The starting design was an antibody Fv that sat against FK506-binding protein 1 of Saccharomyces cerevisiae, with CDR-H3 reaching into an aromatic pocket and the other loops resting around its rim.

Target sequence: SEVIEGNVKIDRISPGDGATFPKTGDLVTIHYTGTLENGQKFDSSVDRGSPFQCNIGVGQVIKGWDVGIPKLSVGEKARLTIPGPYAYGPRGFPGLIPPNSTLVFDVELLKVN

Starting design: VH: QVQLQESGPGLVKPSETLSLTCTVSGFSFTNYILHWVRQAPGKGLEWLGVIDYEEDTTYNTPFTSRLTISVDTSKNQFSLKLSSVTAADTAVYYCARESPMQSMHWGQGTLVTVSS VL: EIVLTQSPDFQSVTPKEKVTITCRASQSVEFWLHWYQQKPDQSPKLLIKHADFRASGIPSRFSGSGSGTDFTLTINSLEAEDAATYYCQQDYTILQTFGQGTKLEIK

Structure prediction before any mutation:
Amino acid sequence: SEVIEGNVKIDRISPGDGATFPKTGDLVTIHYTGTLENGQKFDSSVDRGSPFQCNIGVGQVIKGWDVGIPKLSVGEKARLTIPGPYAYGPRGFPGLIPPNSTLVFDVELLKVN
Amino acid sequence: QVQLQESGPGLVKPSETLSLTCTVSGFSFTNYILHWVRQAPGKGLEWLGVIDYEEDTTYNTPFTSRLTISVDTSKNQFSLKLSSVTAADTAVYYCARESPMQSMHWGQGTLVTVSS
Amino acid sequence: EIVLTQSPDFQSVTPKEKVTITCRASQSVEFWLHWYQQKPDQSPKLLIKHADFRASGIPSRFSGSGSGTDFTLTINSLEAEDAATYYCQQDYTILQTFGQGTKLEIK
Repeated sequence: SEVIEGNVKIDRISPGDGATFPKTGDLVTIHYTGTLENGQKFDSSVDRGSPFQCNIGVGQVIKGWDVGIPKLSVGEKARLTIPGPYAYGPRGFPGLIPPNSTLVFDVELLKVN
Repeated sequence: QVQLQESGPGLVKPSETLSLTCTVSGFSFTNYILHWVRQAPGKGLEWLGVIDYEEDTTYNTPFTSRLTISVDTSKNQFSLKLSSVTAADTAVYYCARESPMQSMHWGQGTLVTVSS
Repeated sequence: EIVLTQSPDFQSVTPKEKVTITCRASQSVEFWLHWYQQKPDQSPKLLIKHADFRASGIPSRFSGSGSGTDFTLTINSLEAEDAATYYCQQDYTILQTFGQGTKLEIK
């Protein structure tokens, strides 16, 4: 496993193109499934049937995505394990994600810009 | 585009109950929570409370005896009720929503005046 | 309750100057401190998230720094449209709070 800023862990599952990496502010298109450490799902773009889009590296998403997603290339599937401080911290996301939860995201980077 | 629309009477008499509605329209994510925030004229922002994903509520301490936040999920409609109002409750009231993957998004706000 | 105290409450500033606004928390909020800008008759607008991440579309003259209890919003080379009230806000716990606000006016 690769460990980056915030003790975010990247486990690469399927390689991408190895060439197209998101830069700060880029629009990324991603399929993801997010679970708690115990495997309980809290969100999934796959379940909704449509990819999620955001500008990366600019605080639109949790900090673990902002540091982790730019390490992936287009087409790549990876698992991001994100400790609480780089996820939702001591507040959590009330009713869905407990305080200080480590989150696991299975992601596929579909497109950059 | 997600729209948050606050609505309710612009004027409420002292001692009565202030009642507001926030309707979420346009594109809707299924996993979100809703906050209410107010701002008295010339004053700062004051967080009132939140209704969470399990529809449990948490209220700012001064409001625990007077504030009720609720949701009708069939209408994507959130309600705020504040009982026993005084002139000090005159404010612009905002609803704001957030979801795991999206930062807080604010409505336009609606002014409520408490006056005889 | 986590109290956020901003300084100054009000500042009159010349265009092109650097402005520094501080926010002190009554207890550590780590980096769960955010900055908002509010112009008259408008909803608050997010400027900085997580102490130092500039929100999408925010000009580079805005920056944030700090962690724990002491935070700073800096505006390099102030422009006329930056006249507004600025608020810090924490969501470290479910009970959110805002600073009292800092009003900036242009001389």

All structures and binding effects described here were computed, and only experiments could confirm them. Numbering is sequential along each chain, and residues belong to the target unless marked heavy-chain or light-chain.

Heavy-chain M101 lay among Y32, F52, V61 and W65, while heavy-chain P100 touched F93 and made a backbone hydrogen bond to Y88. Heavy-chain E98 formed a salt bridge with R91. CDR-H1 and CDR-H2 covered the loop from F93 to L96, CDR-L1 and CDR-L3 followed the stretch from P85 to P94, and CDR-L2 met G59, Q60 and K63. Each mutant was built on, and compared with, the best design so far.

The light-chain F53T mutant was predicted to bind better. The phenyl ring had rested on G59 and K63, whereas threonine met V58. Light-chain S56 exchanged its hydrogen bond to Q60 for contact with V58, and heavy-chain S103 gained a backbone hydrogen bond with Q60. A smaller side chain may have let this target loop settle closer to CDR-H3. The mutation was carried forward.

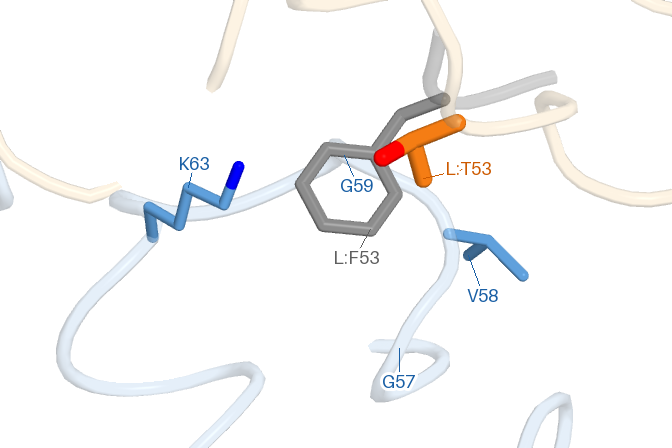
Light-chain F53T is shown with the old side chain in gray, the new one in orange, and target G57, V58, G59 and K63 in blue. Here and below, any dashes link polar atoms that lie close in one sampled model; some don't hold up in repeat predictions, and the text doesn't count them.

Heavy-chain S99T and M101L together were predicted to be tolerated, without advantage, and were not kept. Threonine made a backbone hydrogen bond to Y88, which serine had only grazed. Leucine retained methionine's pocket contacts, by then including F105, and added a backbone hydrogen bond with I62. One hydrophobic side chain apparently stood in for the other.

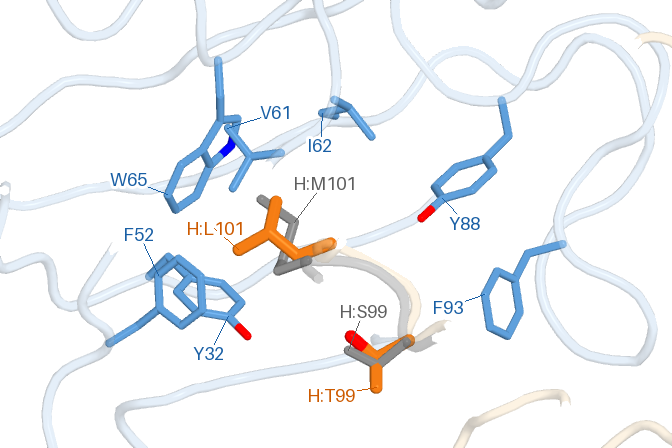
Heavy-chain S99T and M101L are shown with target Y32, F52, I62, W65 and Y88.

With heavy-chain E54H and Q102L, predicted binding stayed about level, and neither was adopted. Histidine added a hydrogen bond to the G95 backbone, and leucine lay against F52 as glutamine had. Heavy-chain Y53, however, lost its contacts with P94, G95 and L96, so gains and losses along this loop may have cancelled.

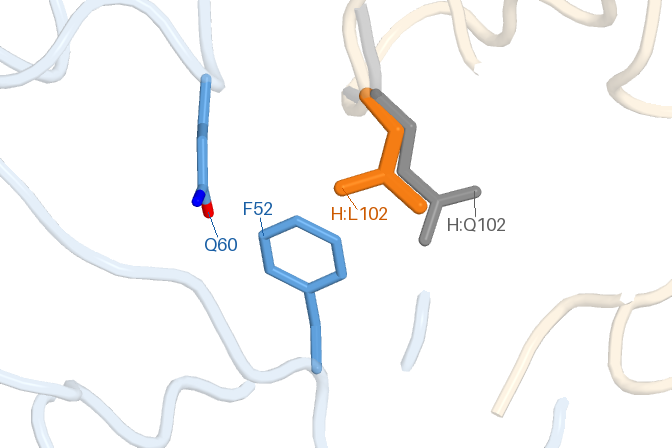
Heavy-chain Q102L is shown beside target F52 and Q60.

Combining heavy-chain S103H with light-chain A55Y gave what was probably a poorer predicted binder. Histidine lost serine's backbone hydrogen bond with Q60 and scarcely reached that residue. Tyrosine lay against G59 and Q60, where alanine had only brushed V58. Two larger side chains may have crowded the same target loop, although their effects were not separated. Both were discarded.

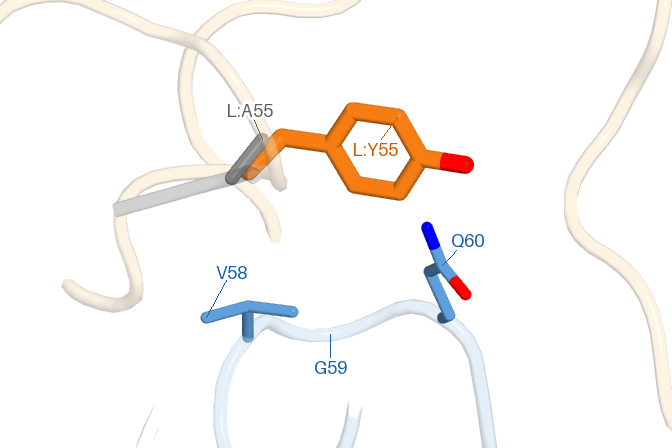
Light-chain A55Y is shown with target V58, G59 and Q60.

Heavy-chain D52F with light-chain R54M was expected neither to help nor to hurt, and was set aside. Phenylalanine kept aspartate's contact with P94 but not with G95, while methionine, like arginine, stayed at the fringe near V58. Neither original charge seemed essential.

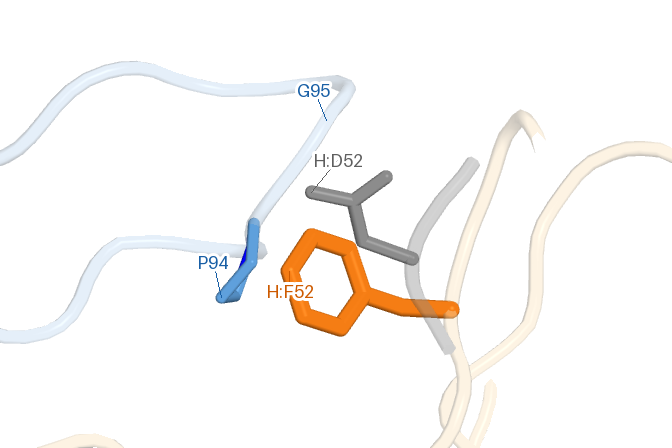
Heavy-chain D52F is shown next to target P94 and G95.

Heavy-chain Q102S alone made little difference to predicted binding. The shorter side chain gave up F52 and only skimmed Q60, and heavy-chain M101 lost V61 and F105. New contacts from light-chain F31 to K63, P85 and Y86 may have compensated. Glutamine was retained.

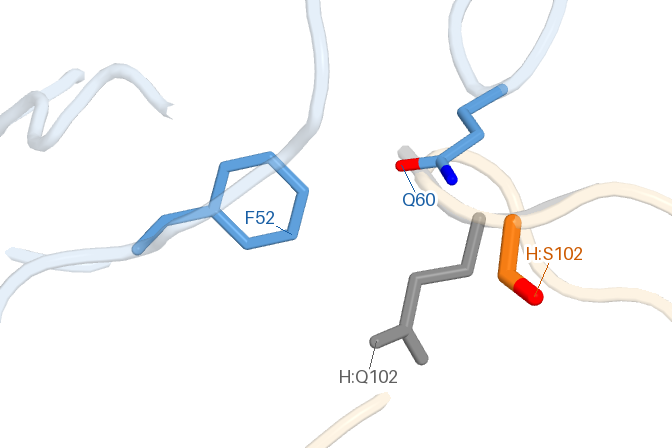
Heavy-chain Q102S is shown with target F52 and Q60.

On its own, heavy-chain M101L was predicted to be tolerated but no better. Leucine held Y32, F52, W65 and F105, lost V61, and gained a backbone hydrogen bond to Y88. The aromatic pocket thus appeared to accept another nonpolar residue of similar volume. The best design so far kept methionine.

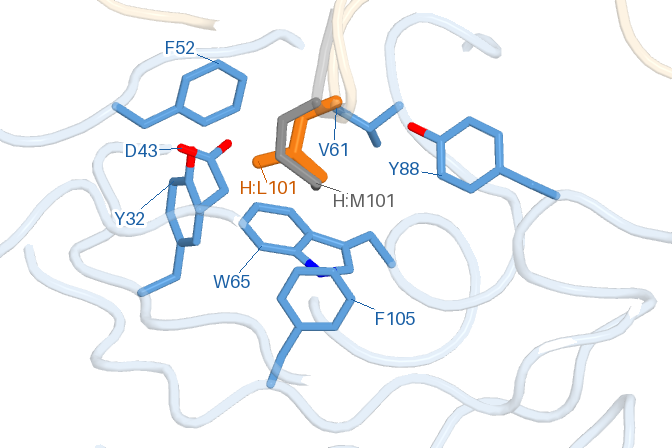
Heavy-chain M101L is shown among target Y32, F52, V61, W65, Y88 and F105.

The mutant carrying heavy-chain E54K and light-chain W32E was predicted to bind about equally well and was not retained. Lysine added a hydrogen bond to the G95 backbone. Glutamate lost tryptophan's contacts with Y88, G89 and P90, making only glancing contact with P85 and A87. The contacts did not clearly explain why losing so large a ring carried no net cost.

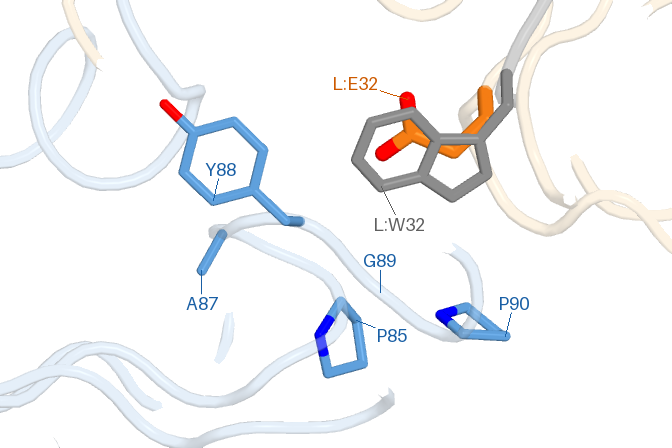
Light-chain W32E is shown with target P85, A87, Y88, G89 and P90.

Pairing heavy-chain N31P with heavy-chain M101L left the modelled interface no better or worse. Proline kept L96 and met D43, but could not donate asparagine's hydrogen bond to the F42 backbone. Leucine remained in the pocket, with backbone hydrogen bonds to I62 and Y88 that perhaps offset this loss. The pair was dropped.

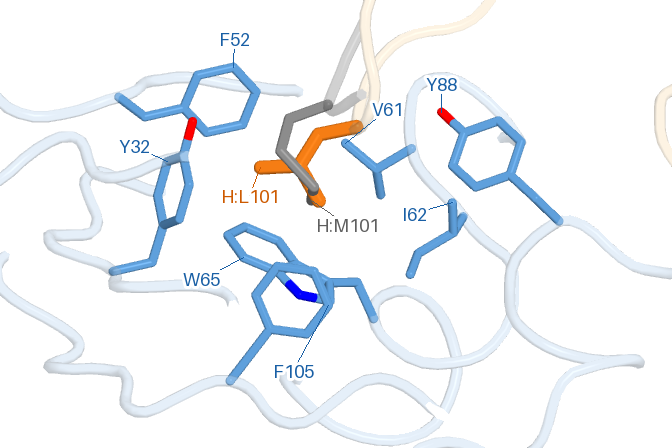
Heavy-chain M101L is shown with target Y32, F52, I62, W65, Y88 and F105.

With heavy-chain S99F and light-chain S56I, the modelled interface improved slightly. Phenylalanine made only marginal contact with F93, much as serine had, whereas isoleucine kept V58 and extended to N55. Extra nonpolar surface at the rim was a plausible cause, but neither mutation was tested alone. Both entered the best design so far.

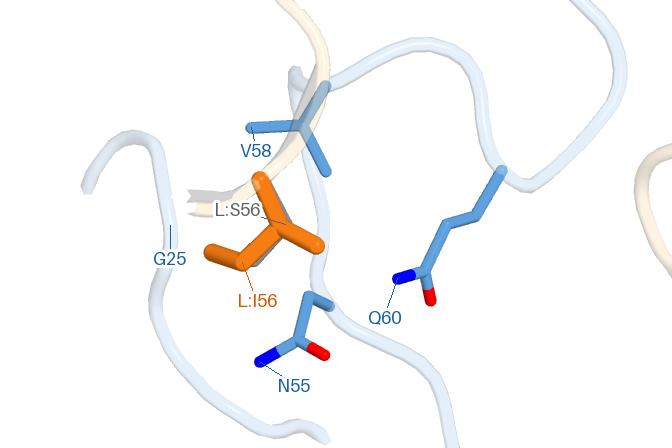
Light-chain S56I is shown near target G25, N55, V58 and Q60.

Heavy-chain I33L plus the light-chain reversion I56S yielded a comparable predicted binder. Leucine covered F93 and P94 as its isomer had. Serine lost N55, while heavy-chain S103 regained close contact with Q60. Any benefit of light-chain I56 therefore seemed small or dependent on context. Both isoleucines stayed.

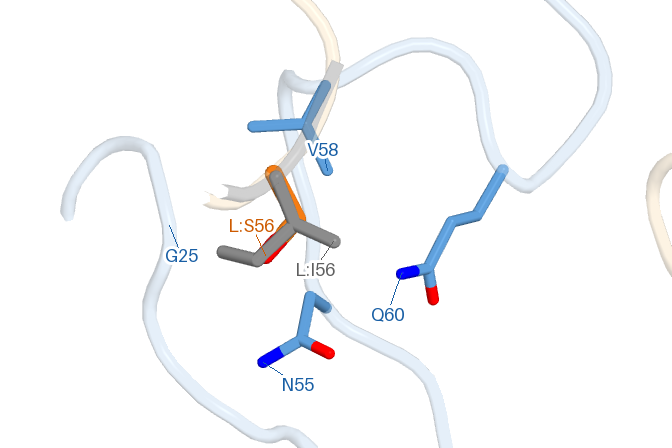
Light-chain I56S is shown with target G25, N55, V58 and Q60.

Heavy-chain E54N and light-chain R54D were predicted to be neutral together and were not carried forward. Asparagine replaced glutamate's packing against G95 with a hydrogen bond to its backbone. Aspartate hardly reached G57 and V58, and arginine had been similarly remote, which may explain why the charge could be reversed.

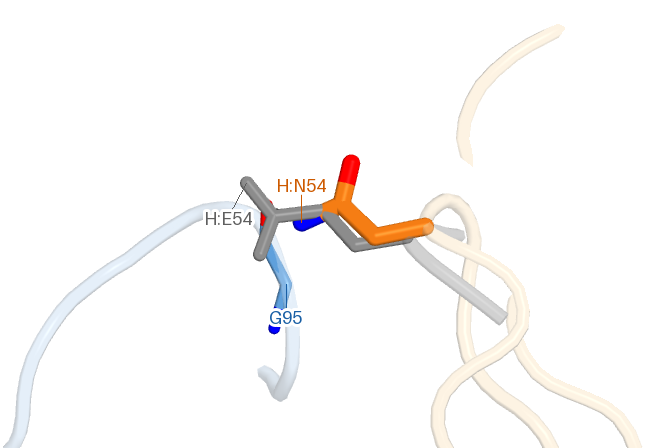
Heavy-chain E54N is shown beside target G95.

The combination of heavy-chain M101I and light-chain I56S was predicted to bind worse and was rejected. Isoleucine kept the pocket contacts and gained backbone hydrogen bonds with I62 and Y88, but heavy-chain P100 lost its own bond to Y88, and serine again gave up N55. Since the reversion had been tolerated in another pairing, suspicion fell on the pocket isoleucine. Unlike methionine or leucine, it branches next to the backbone and may have strained CDR-H3, though no mutant isolated it.

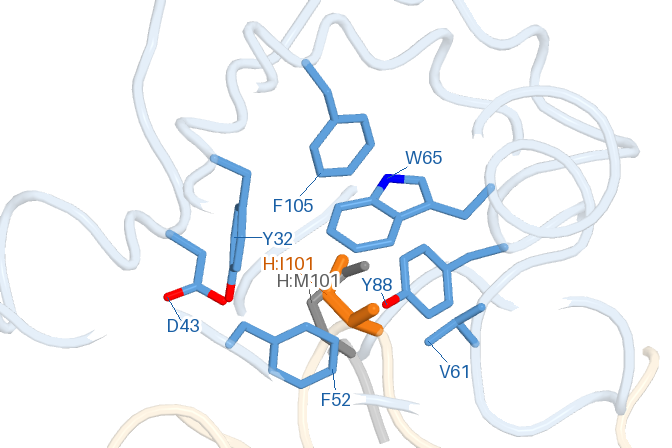
Heavy-chain M101I is shown among target Y32, F52, V61, W65, Y88 and F105.

Heavy-chain F99T and P100V together were predicted to be slightly advantageous. Threonine only skirted Y88 and F93. Valine preserved the backbone hydrogen bond to Y88 and traded proline's contact with F93 for F42, D43, Y88 and L96, while heavy-chain M101 lost V61. Valine may have filled this side of the pocket more fully, although removing the phenylalanine could also have contributed. Both mutations were kept.

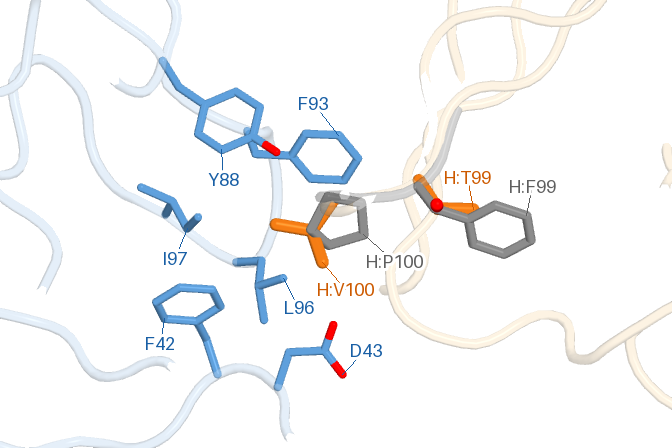
Heavy-chain F99T and P100V are shown with target F42, D43, Y88, F93, L96 and I97.

Introducing heavy-chain N31L with light-chain W32F left predicted binding essentially unchanged. Leucine lost the hydrogen bond to F42 but kept L96 and reached D43. Phenylalanine preserved tryptophan's contacts with A87, Y88 and G89 and added P85, suggesting that a smaller ring could cover this surface. Neither was adopted.

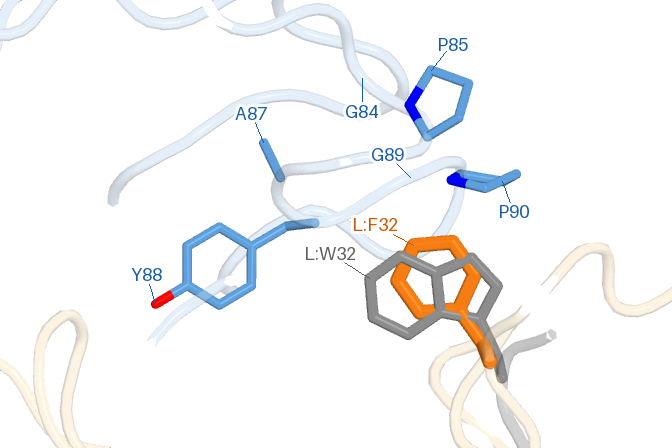
Light-chain W32F is shown against target P85, A87, Y88 and G89.

Heavy-chain Q102L and light-chain T93S were expected to have little joint effect and were left out. Leucine took over glutamine's contact with F52, and serine, like threonine, made only faint contact with R91. Each replacement appeared to do much the same job as the original.

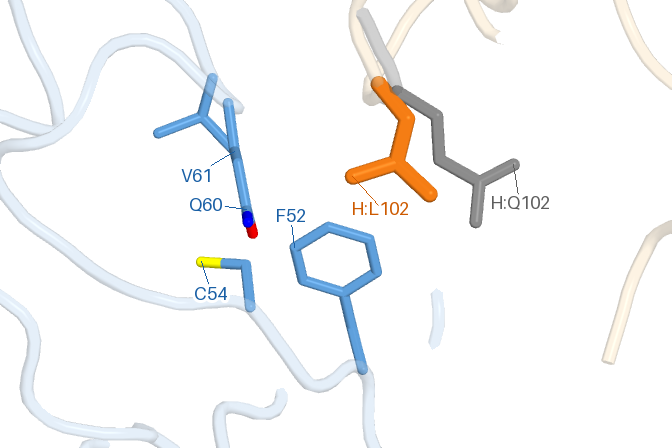
Heavy-chain Q102L is shown with target F52, C54, Q60 and V61.

Heavy-chain E54K with light-chain W32F was predicted to bind about as well as the best design so far, which remained unchanged. Lysine added a hydrogen bond to the G95 backbone, and phenylalanine held Y88 and G89 while exchanging A87 for P85. Light-chain D91 also gained a salt bridge with target R91. These polar additions may have done little more than replace interactions with water.

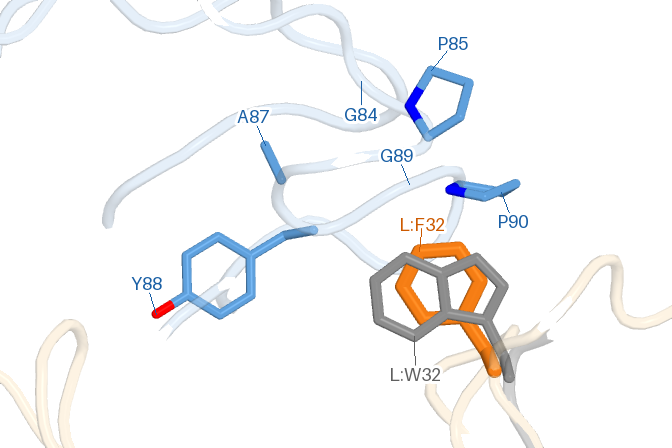
Light-chain W32F is shown along the target stretch from G84 to P90.

The best design overall differed from the start by light-chain F53T and S56I and heavy-chain S99T and P100V. It was predicted to bind far better than the starting design, and its interface was modelled with confidence.

Final design: VH: QVQLQESGPGLVKPSETLSLTCTVSGFSFTNYILHWVRQAPGKGLEWLGVIDYEEDTTYNTPFTSRLTISVDTSKNQFSLKLSSVTAADTAVYYCARETVMQSMHWGQGTLVTVSS VL: EIVLTQSPDFQSVTPKEKVTITCRASQSVEFWLHWYQQKPDQSPKLLIKHADTRAIGIPSRFSGSGSGTDFTLTINSLEAEDAATYYCQQDYTILQTFGQGTKLEIK

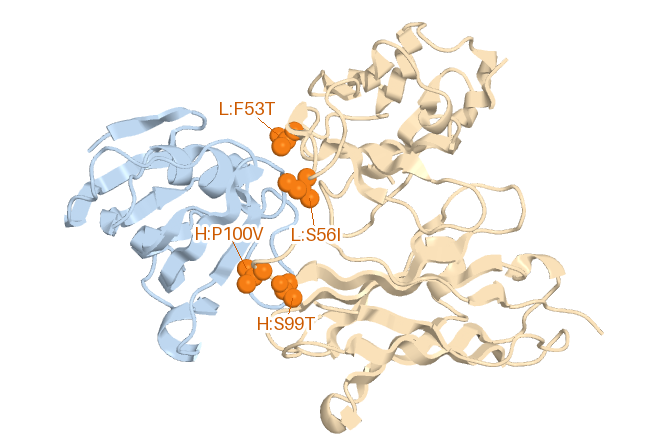
The final complex is shown with the target in pale blue, the antibody in pale orange, and side chains that differ from the start as orange spheres.

Overall, the predictions favored a hydrophobic CDR-H3 tip in the aromatic pocket, with methionine or leucine at heavy-chain 101 against Y32, F52, W65 and F105. Valine at heavy-chain 100, introduced with threonine before it, covered F42, D43, Y88 and L96. Beside the loop from V58 to Q60, they favored threonine over phenylalanine at light-chain 53, the only gain traced to a single mutation, and retained serine at heavy-chain 103 with its backbone bond to Q60. Isoleucine at light-chain 56 offered at most a small predicted benefit.

Around this core, the final model paired acidic heavy-chain E98 and light-chain D52 with R91 and K63, respectively, and placed aromatic heavy-chain Y53 and light-chain F31 and Y92 along the rim, though none of these was varied. Heavy-chain 31, 54 and 102 and light-chain 32 and 54 accepted quite different side chains without predicted gain, even when hydrogen bonds were added. On the evidence of paired mutations, the predictions argued against isoleucine at heavy-chain 101 and, less certainly, against placing bulky rings at both heavy-chain 103 and light-chain 55, next to Q60.